# Minibinder variants against a DUF6916 domain-containing protein

The target was a DUF6916 domain-containing protein from Sphingomonadales: MADLTASDFAEGQHYDVAVGETVLKLVVQRVQPLEQAIRAAGGFRLEFLGPADPILPQAIYPFAGQGETKEIFIVPIGRSDAGTQYEAIFN

The starting minibinder was: SRKELIIQFFDDLKNNPGETWLDIVEKYPGLSDEDKELARFYFTLAGNASSEEEMEEIRRELKEKASQ

Computed backbone of the complex, before any changes:
Amino acid sequence: MADLTASDFAEGQHYDVAVGETVLKLVVQRVQPLEQAIRAAGGFRLEFLGPADPILPQAIYPFAGQGETKEIFIVPIGRSDAGTQYEAIFN
Amino acid sequence: SRKELIIQFFDDLKNNPGETWLDIVEKYPGLSDEDKELARFYFTLAGNASSEEEMEEIRRELKEKASQ
Repeated sequence: MADLTASDFAEGQHYDVAVGETVLKLVVQRVQPLEQAIRAAGGFRLEFLGPADPILPQAIYPFAGQGETKEIFIVPIGRSDAGTQYEAIFN
Repeated sequence: SRKELIIQFFDDLKNNPGETWLDIVEKYPGLSDEDKELARFYFTLAGNASSEEEMEEIRRELKEKASQ
């Protein structure tokens, strides 16, 4: 499994996320390196924005973009008029 | 205790992949919002773990944080 780093992501990047035969577009809204005050071991946190519906349950999904596919576990954390927000957290 | 409830919530999240964290959290009305967020943070991190060894390290880290 390829190791992901914060530099693999940038705000505004689009990913196609396959859910069965459906494809949803998620956009990277935030790339947050985890400072020692938050977590001594470091890591990074991503926020994604997707369509308001459907809401994806927490699970691992294939994220296709930038010429590759990444397997990412995301958790829905909020809903707004702009869509559904998800987070992913990595070591 | 608070620590025990936090760890139990984390374990419930991990052991019940068919349920959302929102459904499971309703079983823990005694946890503060901050403690619920702590467990969710480590649950989300554990979801991207690449090995059982990494999973156990994450769980151990949660135990340490819950003791603070």

The structures were modelled, and every effect on binding given here came from a computed interface score, not from an experiment.

## The N-terminal half of the binder: positions 7, 9, 21, 33 and 67

The first variant combined three substitutions: I7V in helix 1, W21F in helix 2 and S67A in helix 4. Predicted binding was improved, and all three were carried forward. Only position 21 lay at the interface. W21 had made slight contact with target Q58, V75 and P76, whereas F21 rested firmly on V75 and its backbone hydrogen-bonded to Q58. The neighboring binder residue T20 also gained contact with target P57. The smaller aromatic ring may have fitted this edge better, but no variant separated W21F from the other two substitutions, so the gain belonged to the set.

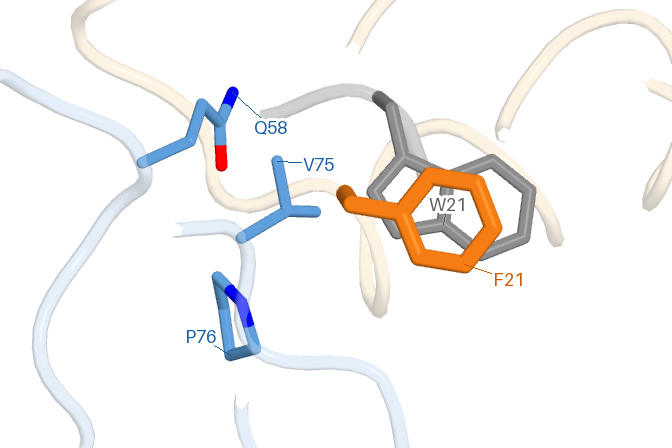
Close-up of W21F with target residues Q58, V75 and P76; the old side chain is gray, the new one orange and the target blue. These views use one predicted model apiece and draw its polar contacts as dashes; the text follows the consensus of the predictions, so the two can differ.

The next variant carried F9L, also in helix 1. It was predicted to bind better than the parent sequence, and L9 was kept. Neither F9 nor L9 held a lasting contact with the target. The one recorded change was at T20, which now also lay against target P76. That was a small difference, and the contacts did not really explain the gain.

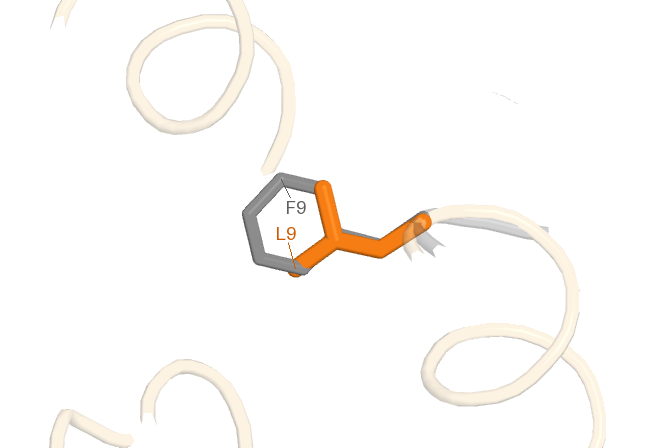
Close-up of F9L, where no target residue is close enough to be drawn.

D33E, at the start of helix 3, left predicted binding essentially unchanged, and the parent sequence stayed as it was. Position 33 did not touch the target with either side chain. Both residues are acidic and differ only slightly in length, so a neutral result was unsurprising.

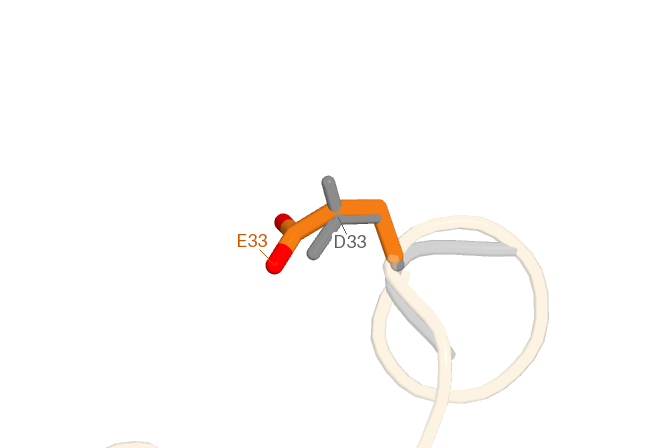
Close-up of D33E, where no target residue is close enough to be drawn.

## Helices 2 and 3 over target F73, V75 and P76

G47M placed a long side chain in helix 3, and predicted affinity fell sharply. The substitution was not kept. G47 had sat close to target I60 and F73 with only light contact. M47 covered F73, yet other links disappeared: the backbone hydrogen bond from E19 to Q58, the hydrogen bond from T44 to E87, and the contact of E61 with R39. The likely reason was size, with the added bulk disturbing the fit around it.

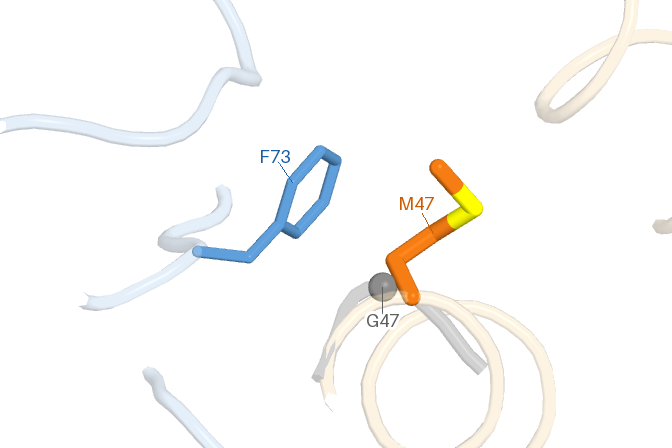
Close-up of G47M with target residue F73.

F21H tested a polar aromatic residue in helix 2. It was computed to be unfavorable, by a plain margin, and F21 stayed. H21 still lay against target V75, and its side chain hydrogen-bonded to the backbone of P76. In exchange, the F21 backbone hydrogen bond to Q58 was lost, along with T20's contacts with P57 and P76 and L22's contact with P76. The more polar ring probably suited this largely nonpolar patch less well.

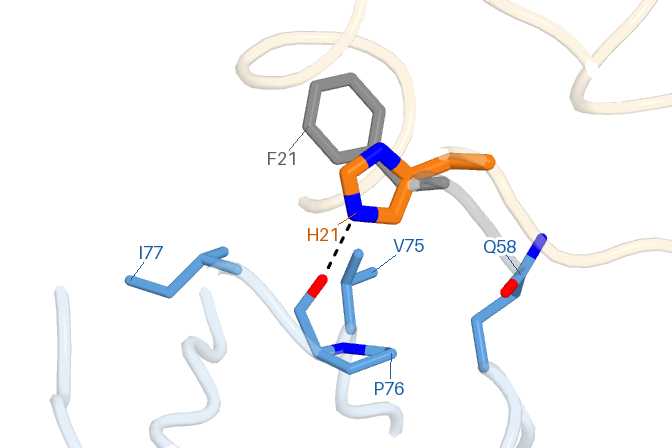
Close-up of F21H with target residues Q58, V75, P76 and I77.

F43Y, in helix 3, added a single hydroxyl group to a buried-looking ring. The variant was predicted to bind far worse, so F43 was retained. Tyrosine touched the same three target residues as phenylalanine had: Q58, F73 and V75. The contact pattern therefore gave no explanation. One plausible inference was that the extra polar group was poorly tolerated beside F73 and V75.

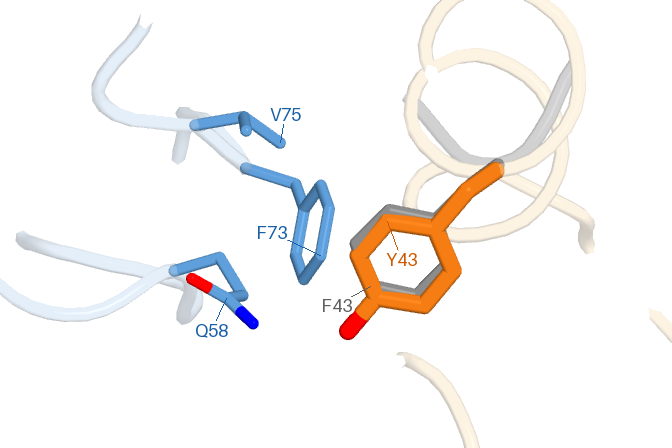
Close-up of F43Y with target residues Q58, F73 and V75.

## The target strand from P76 to R79, and E87

The next variant joined F21Y and L22G in helix 2 with L45P in helix 3. Together they were predicted to weaken binding severely, and none was carried forward. The binder shifted on the target. F21 had rested on V75, while Y21 moved to I77 and formed a backbone-to-backbone hydrogen bond with P76. L22 had covered target P76, I77 and R79; G22 kept only a backbone pairing with I77. L45 had spanned R39, I89, F90 and N91, but P45 merely grazed N91. Losing two large nonpolar side chains probably hurt, though the shares of the three substitutions could not be separated.

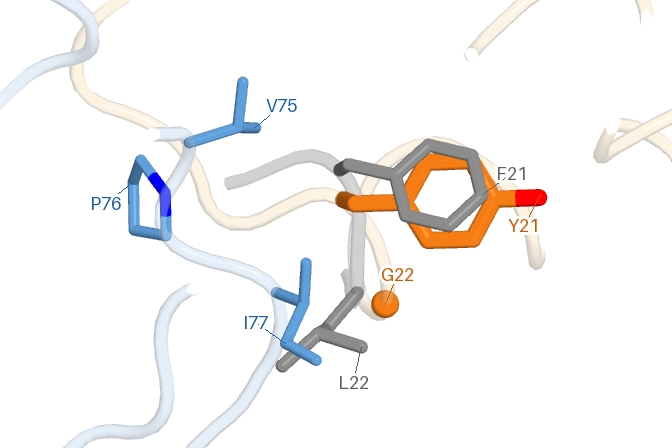
Close-up of F21Y and L22G with target residues V75, P76 and I77, the old binder laid onto the new pose.

E19R, in the loop before helix 2, was then combined with R40K and T44I in helix 3. Predicted affinity fell by a large margin, and the parent sequence was unchanged. R19 preserved the backbone hydrogen bond to target Q58, as that link did not depend on the side chain. R40 had formed a salt bridge with target E87 and lain against V75 and I77, despite sitting near the like-charged target R45. K40 held none of these contacts. I44 still met V75, A88 and I89 but lost T44's hydrogen bond to E87. The weakened hold on E87 was a likely contributor, although no single substitution could be blamed.

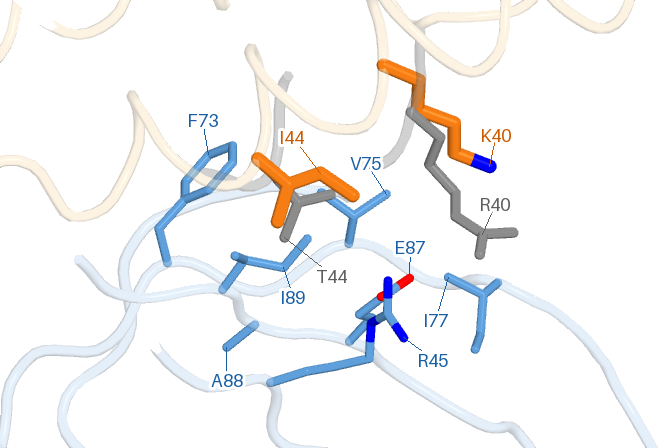
Close-up of T44I and R40K with target residues R45, F73, V75, I77, E87, A88 and I89.

F21L returned to helix 2 with a nonpolar side chain that lacked a ring. It was computed to be strongly unfavorable, and F21 remained. Surprisingly, L21 kept both the backbone hydrogen bond to Q58 and the contact with V75. The losses lay nearby: T20 and L22 each came away from target P76, and R40 no longer rested on E87. This suggested that greasiness alone was not enough here and that the aromatic ring mattered.

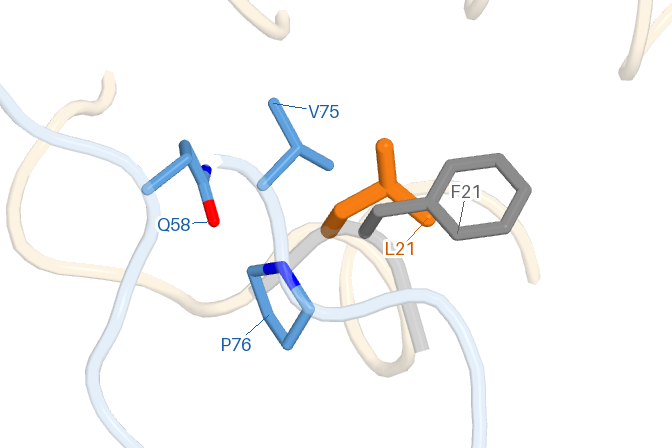
Close-up of F21L with target residues Q58, V75 and P76.

## The central face of helix 3

Three substitutions in helix 3 came next: R40W, Y42R and F43L. Predicted binding was drastically reduced, and all three were dropped. In the parent sequence, R40 bridged to target E87, Y42 made only slight contact with R39, and F43 covered Q58, F73 and V75. The model gave no reliable placement for the variant, so its new contacts could not be read. R40W did remove the positive charge that had faced E87, which may have contributed, but the result could not be divided among the three.

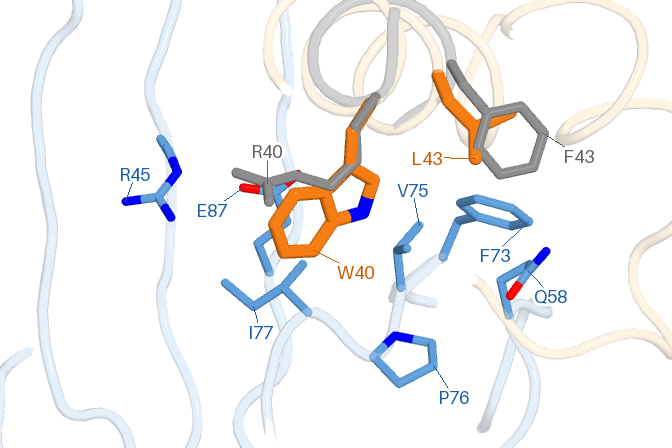
Close-up of R40W and F43L with target residues R45, Q58, F73, V75, P76, I77 and E87, the variant laid onto the earlier design's pose.

The following variant brought together L13F in helix 1, L45G in helix 3 and E54L in helix 4. It was predicted to bind much worse than the parent sequence, which was kept. F13 touched target Q58 as lightly as L13 had. G45 retained only faint contact with I89 and N91, where L45 had also covered R39 and F90. L54 gave up a hydrogen bond to N91 and settled against I38, which binder residues I58 and E61 now touched as well. Elsewhere, T44 lost its hydrogen bond to E87. The missing bulk at position 45 was a reasonable suspect, but it was not tested alone.

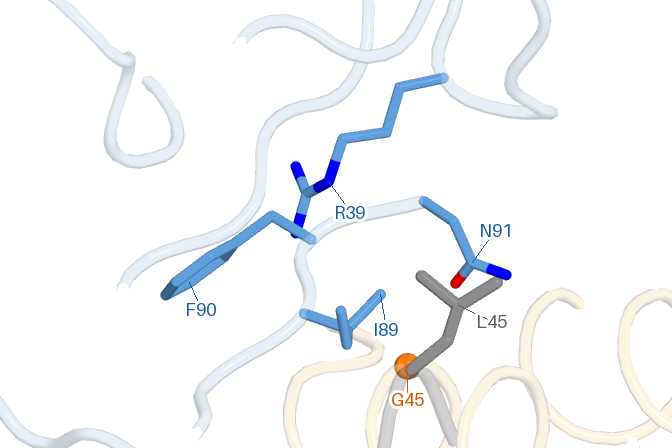
Close-up of L45G with target residues R39, I89, F90 and N91.

G47I put a branched side chain at the glycine position in helix 3. Predicted affinity dropped steeply, and G47 stayed. I47 lay on target F73, and binder residues Y42 and L45 both gained contact with I38. Against that, R40 lost its contact with E87, F41 with R39, and F43 with V75. As with methionine, extra bulk appeared to come at the expense of the surrounding contacts.

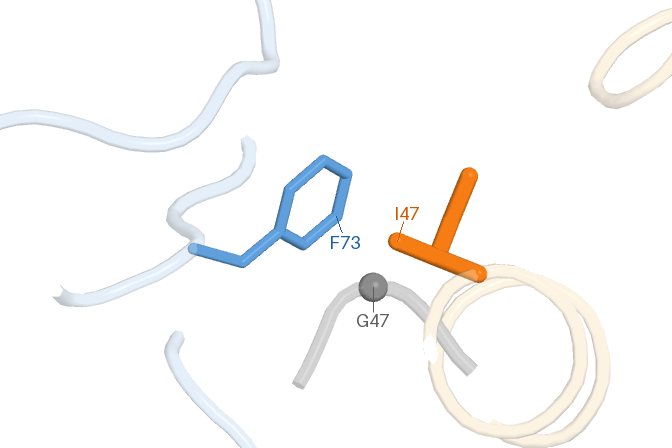
Close-up of G47I with target residue F73.

F21E placed a negative charge at the helix 2 position. The variant was predicted to bind far more weakly and was not adopted. E21 made only passing contact with target Q58 and V75, and the backbone hydrogen bond to Q58 was gone. T20 also let go of P57 and P76, and L22 of P76. A charged side chain was probably a poor match for the nonpolar surface of V75 and P76.

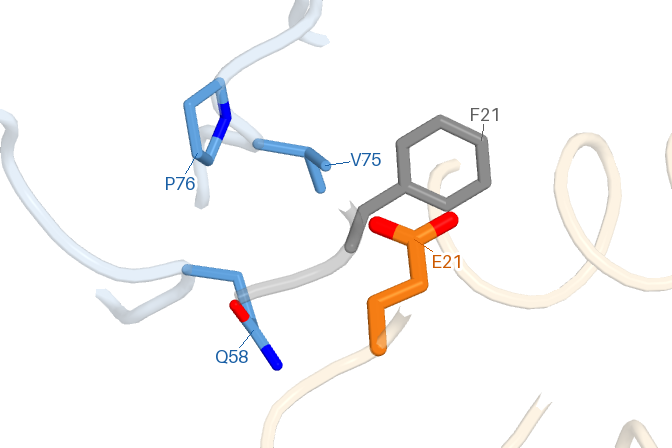
Close-up of F21E with target residues Q58, V75 and P76.

F43A cut the helix 3 phenylalanine back to a methyl group. This was computed to be highly unfavorable, and the parent sequence kept F43. Where the ring had covered target Q58, F73 and V75, A43 just reached F73. L22 also lost its contact with P76, while the backbone of L13 gained a hydrogen bond to Q58. The simplest inference was that alanine was too small to fill the space.

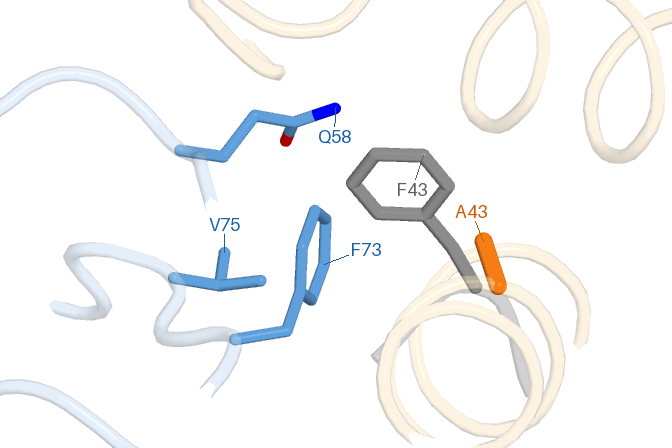
Close-up of F43A with target residues Q58, F73 and V75.

## Around target R39, F73 and I77

E61G, in helix 4, was predicted to weaken binding by a plain but not extreme amount, and E61 was kept. E61 had lain against target R39 and formed a salt bridge with it; G61 reached nothing on the target. Further changes appeared in helix 3, where F41 lost R39, L45 lost F90, and the N48 side chain lost its hydrogen bond to the F73 backbone. Removing the negative charge opposite R39 offered a straightforward explanation.

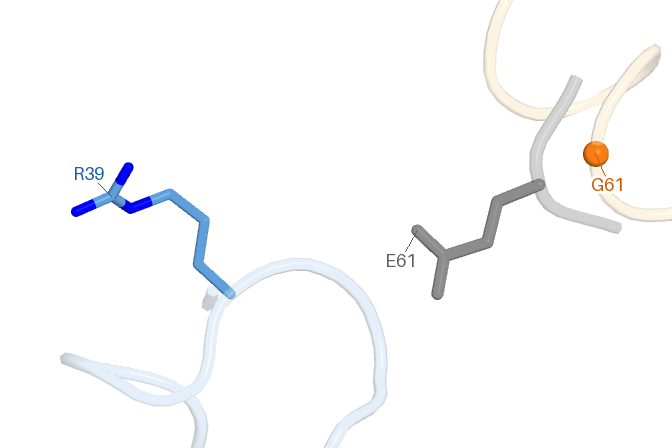
Close-up of E61G with target residue R39.

G47L tried another large nonpolar residue in helix 3. Predicted binding was much reduced, and the glycine remained. L47 covered target F73, but the whole binder shifted. New contacts formed between L22 and G78 and between L45 and I38, together with a salt bridge from E54 to R39. F41 meanwhile lost R39, and F43 lost both F73 and V75. Size was again the likely problem, with leucine taking up space at F73 that F43 had used.

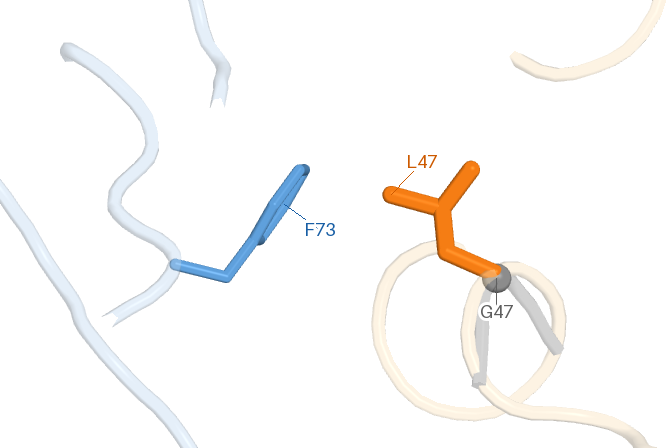
Close-up of G47L with target residue F73, the old binder laid onto the new pose.

L22A, in helix 2, was predicted to bind far worse than the parent sequence and was set aside. L22 had covered target P76, I77 and R79. A22 formed a backbone-to-backbone hydrogen bond with I77, but its side chain no longer covered any of them. The neighbors suffered too: F21 lost both its backbone hydrogen bond to Q58 and its contact with V75, and T20 lost P57. The short side chain probably left too little nonpolar surface to hold this edge.

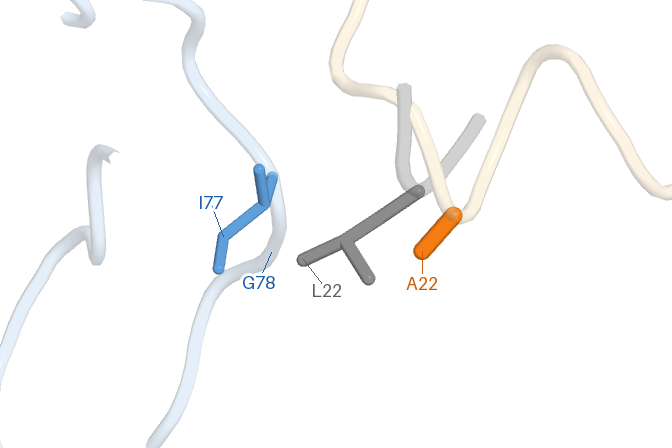
Close-up of L22A with target residues I77 and G78, the old binder laid onto the new pose.

## Helix 4 and the N48 position

M55K, in helix 4, was predicted to strengthen binding, and K55 joined the parent sequence. Neither side chain held a lasting contact with the target. The only recorded difference was that E61 no longer lay against target R39, which would not account for a gain. The new positive charge may have eased the crowding of glutamates around position 55 in the binder itself, but this was only a guess.

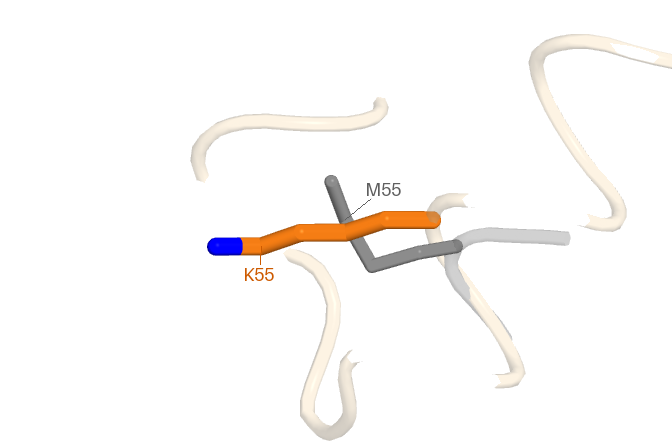
Close-up of M55K, where no target residue is close enough to be drawn.

N48D, in helix 3, was computed to be unfavorable, by a plain margin, and N48 was retained. The N48 side chain had hydrogen-bonded to the backbone of target F73 and I89 while resting on F73 and F90. D48 kept only the contact with F90. F41 also lost R39, and L45 lost F90. Swapping a neutral amide for a negatively charged group was the probable cause.

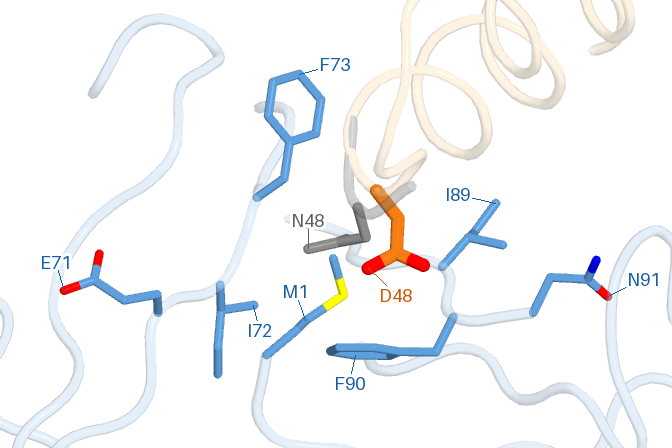
Close-up of N48D with target residues M1, E71, I72, F73, I89, F90 and N91.

## The best design

The best design carried I7V, F9L, W21F, M55K and S67A, and it was predicted to bind far better than the starting minibinder: SRKELIVQLFDDLKNNPGETFLDIVEKYPGLSDEDKELARFYFTLAGNASSEEEKEEIRRELKEKAAQ

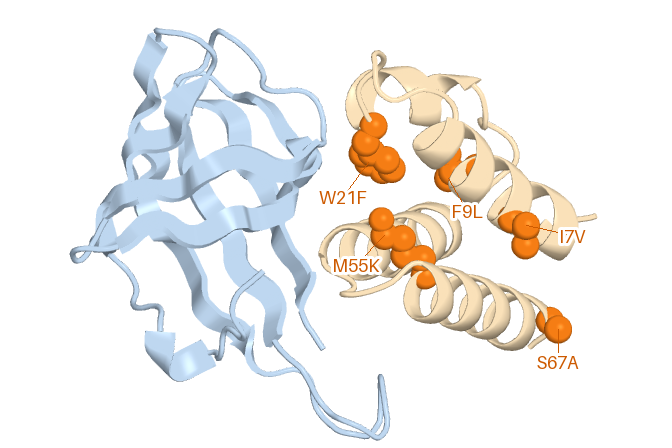
The whole final complex, with the target in pale blue, the binder in pale orange and the side chains that differ from the start as orange spheres.

## What this target wants from a binder

The predictions favored a nonpolar core contributed by helices 2 and 3. Position 21 favored phenylalanine over histidine, leucine and glutamate, which pointed to a ring without added polarity beside target V75. Position 22 favored leucine to cover P76, I77 and R79, and alanine was too small. Position 43 favored phenylalanine at Q58, F73 and V75, where neither alanine nor tyrosine served. Position 47 favored glycine, since methionine, isoleucine and leucine all reduced predicted binding strongly even though each touched F73.

Around this core, the predictions favored matched polar groups: a neutral asparagine at position 48 for the backbone of F73 and I89, and an acidic residue at position 61 for R39. Arginine at 40 and threonine at 44 appeared to suit E87, and a large nonpolar residue at 45 appeared to suit R39, I89, F90 and N91. These three positions were changed only in combinations, so their individual importance stayed uncertain. F41, which lay against L34, I38, R39 and I89, was never varied.

Away from the target, substitutions at positions 9 and 55 still improved the prediction, without a contact to explain why. The changes to avoid were bulk at 47, charge at 21, a shortened side chain at 22 or 43, and the loss of the polar partners at 48 and 61.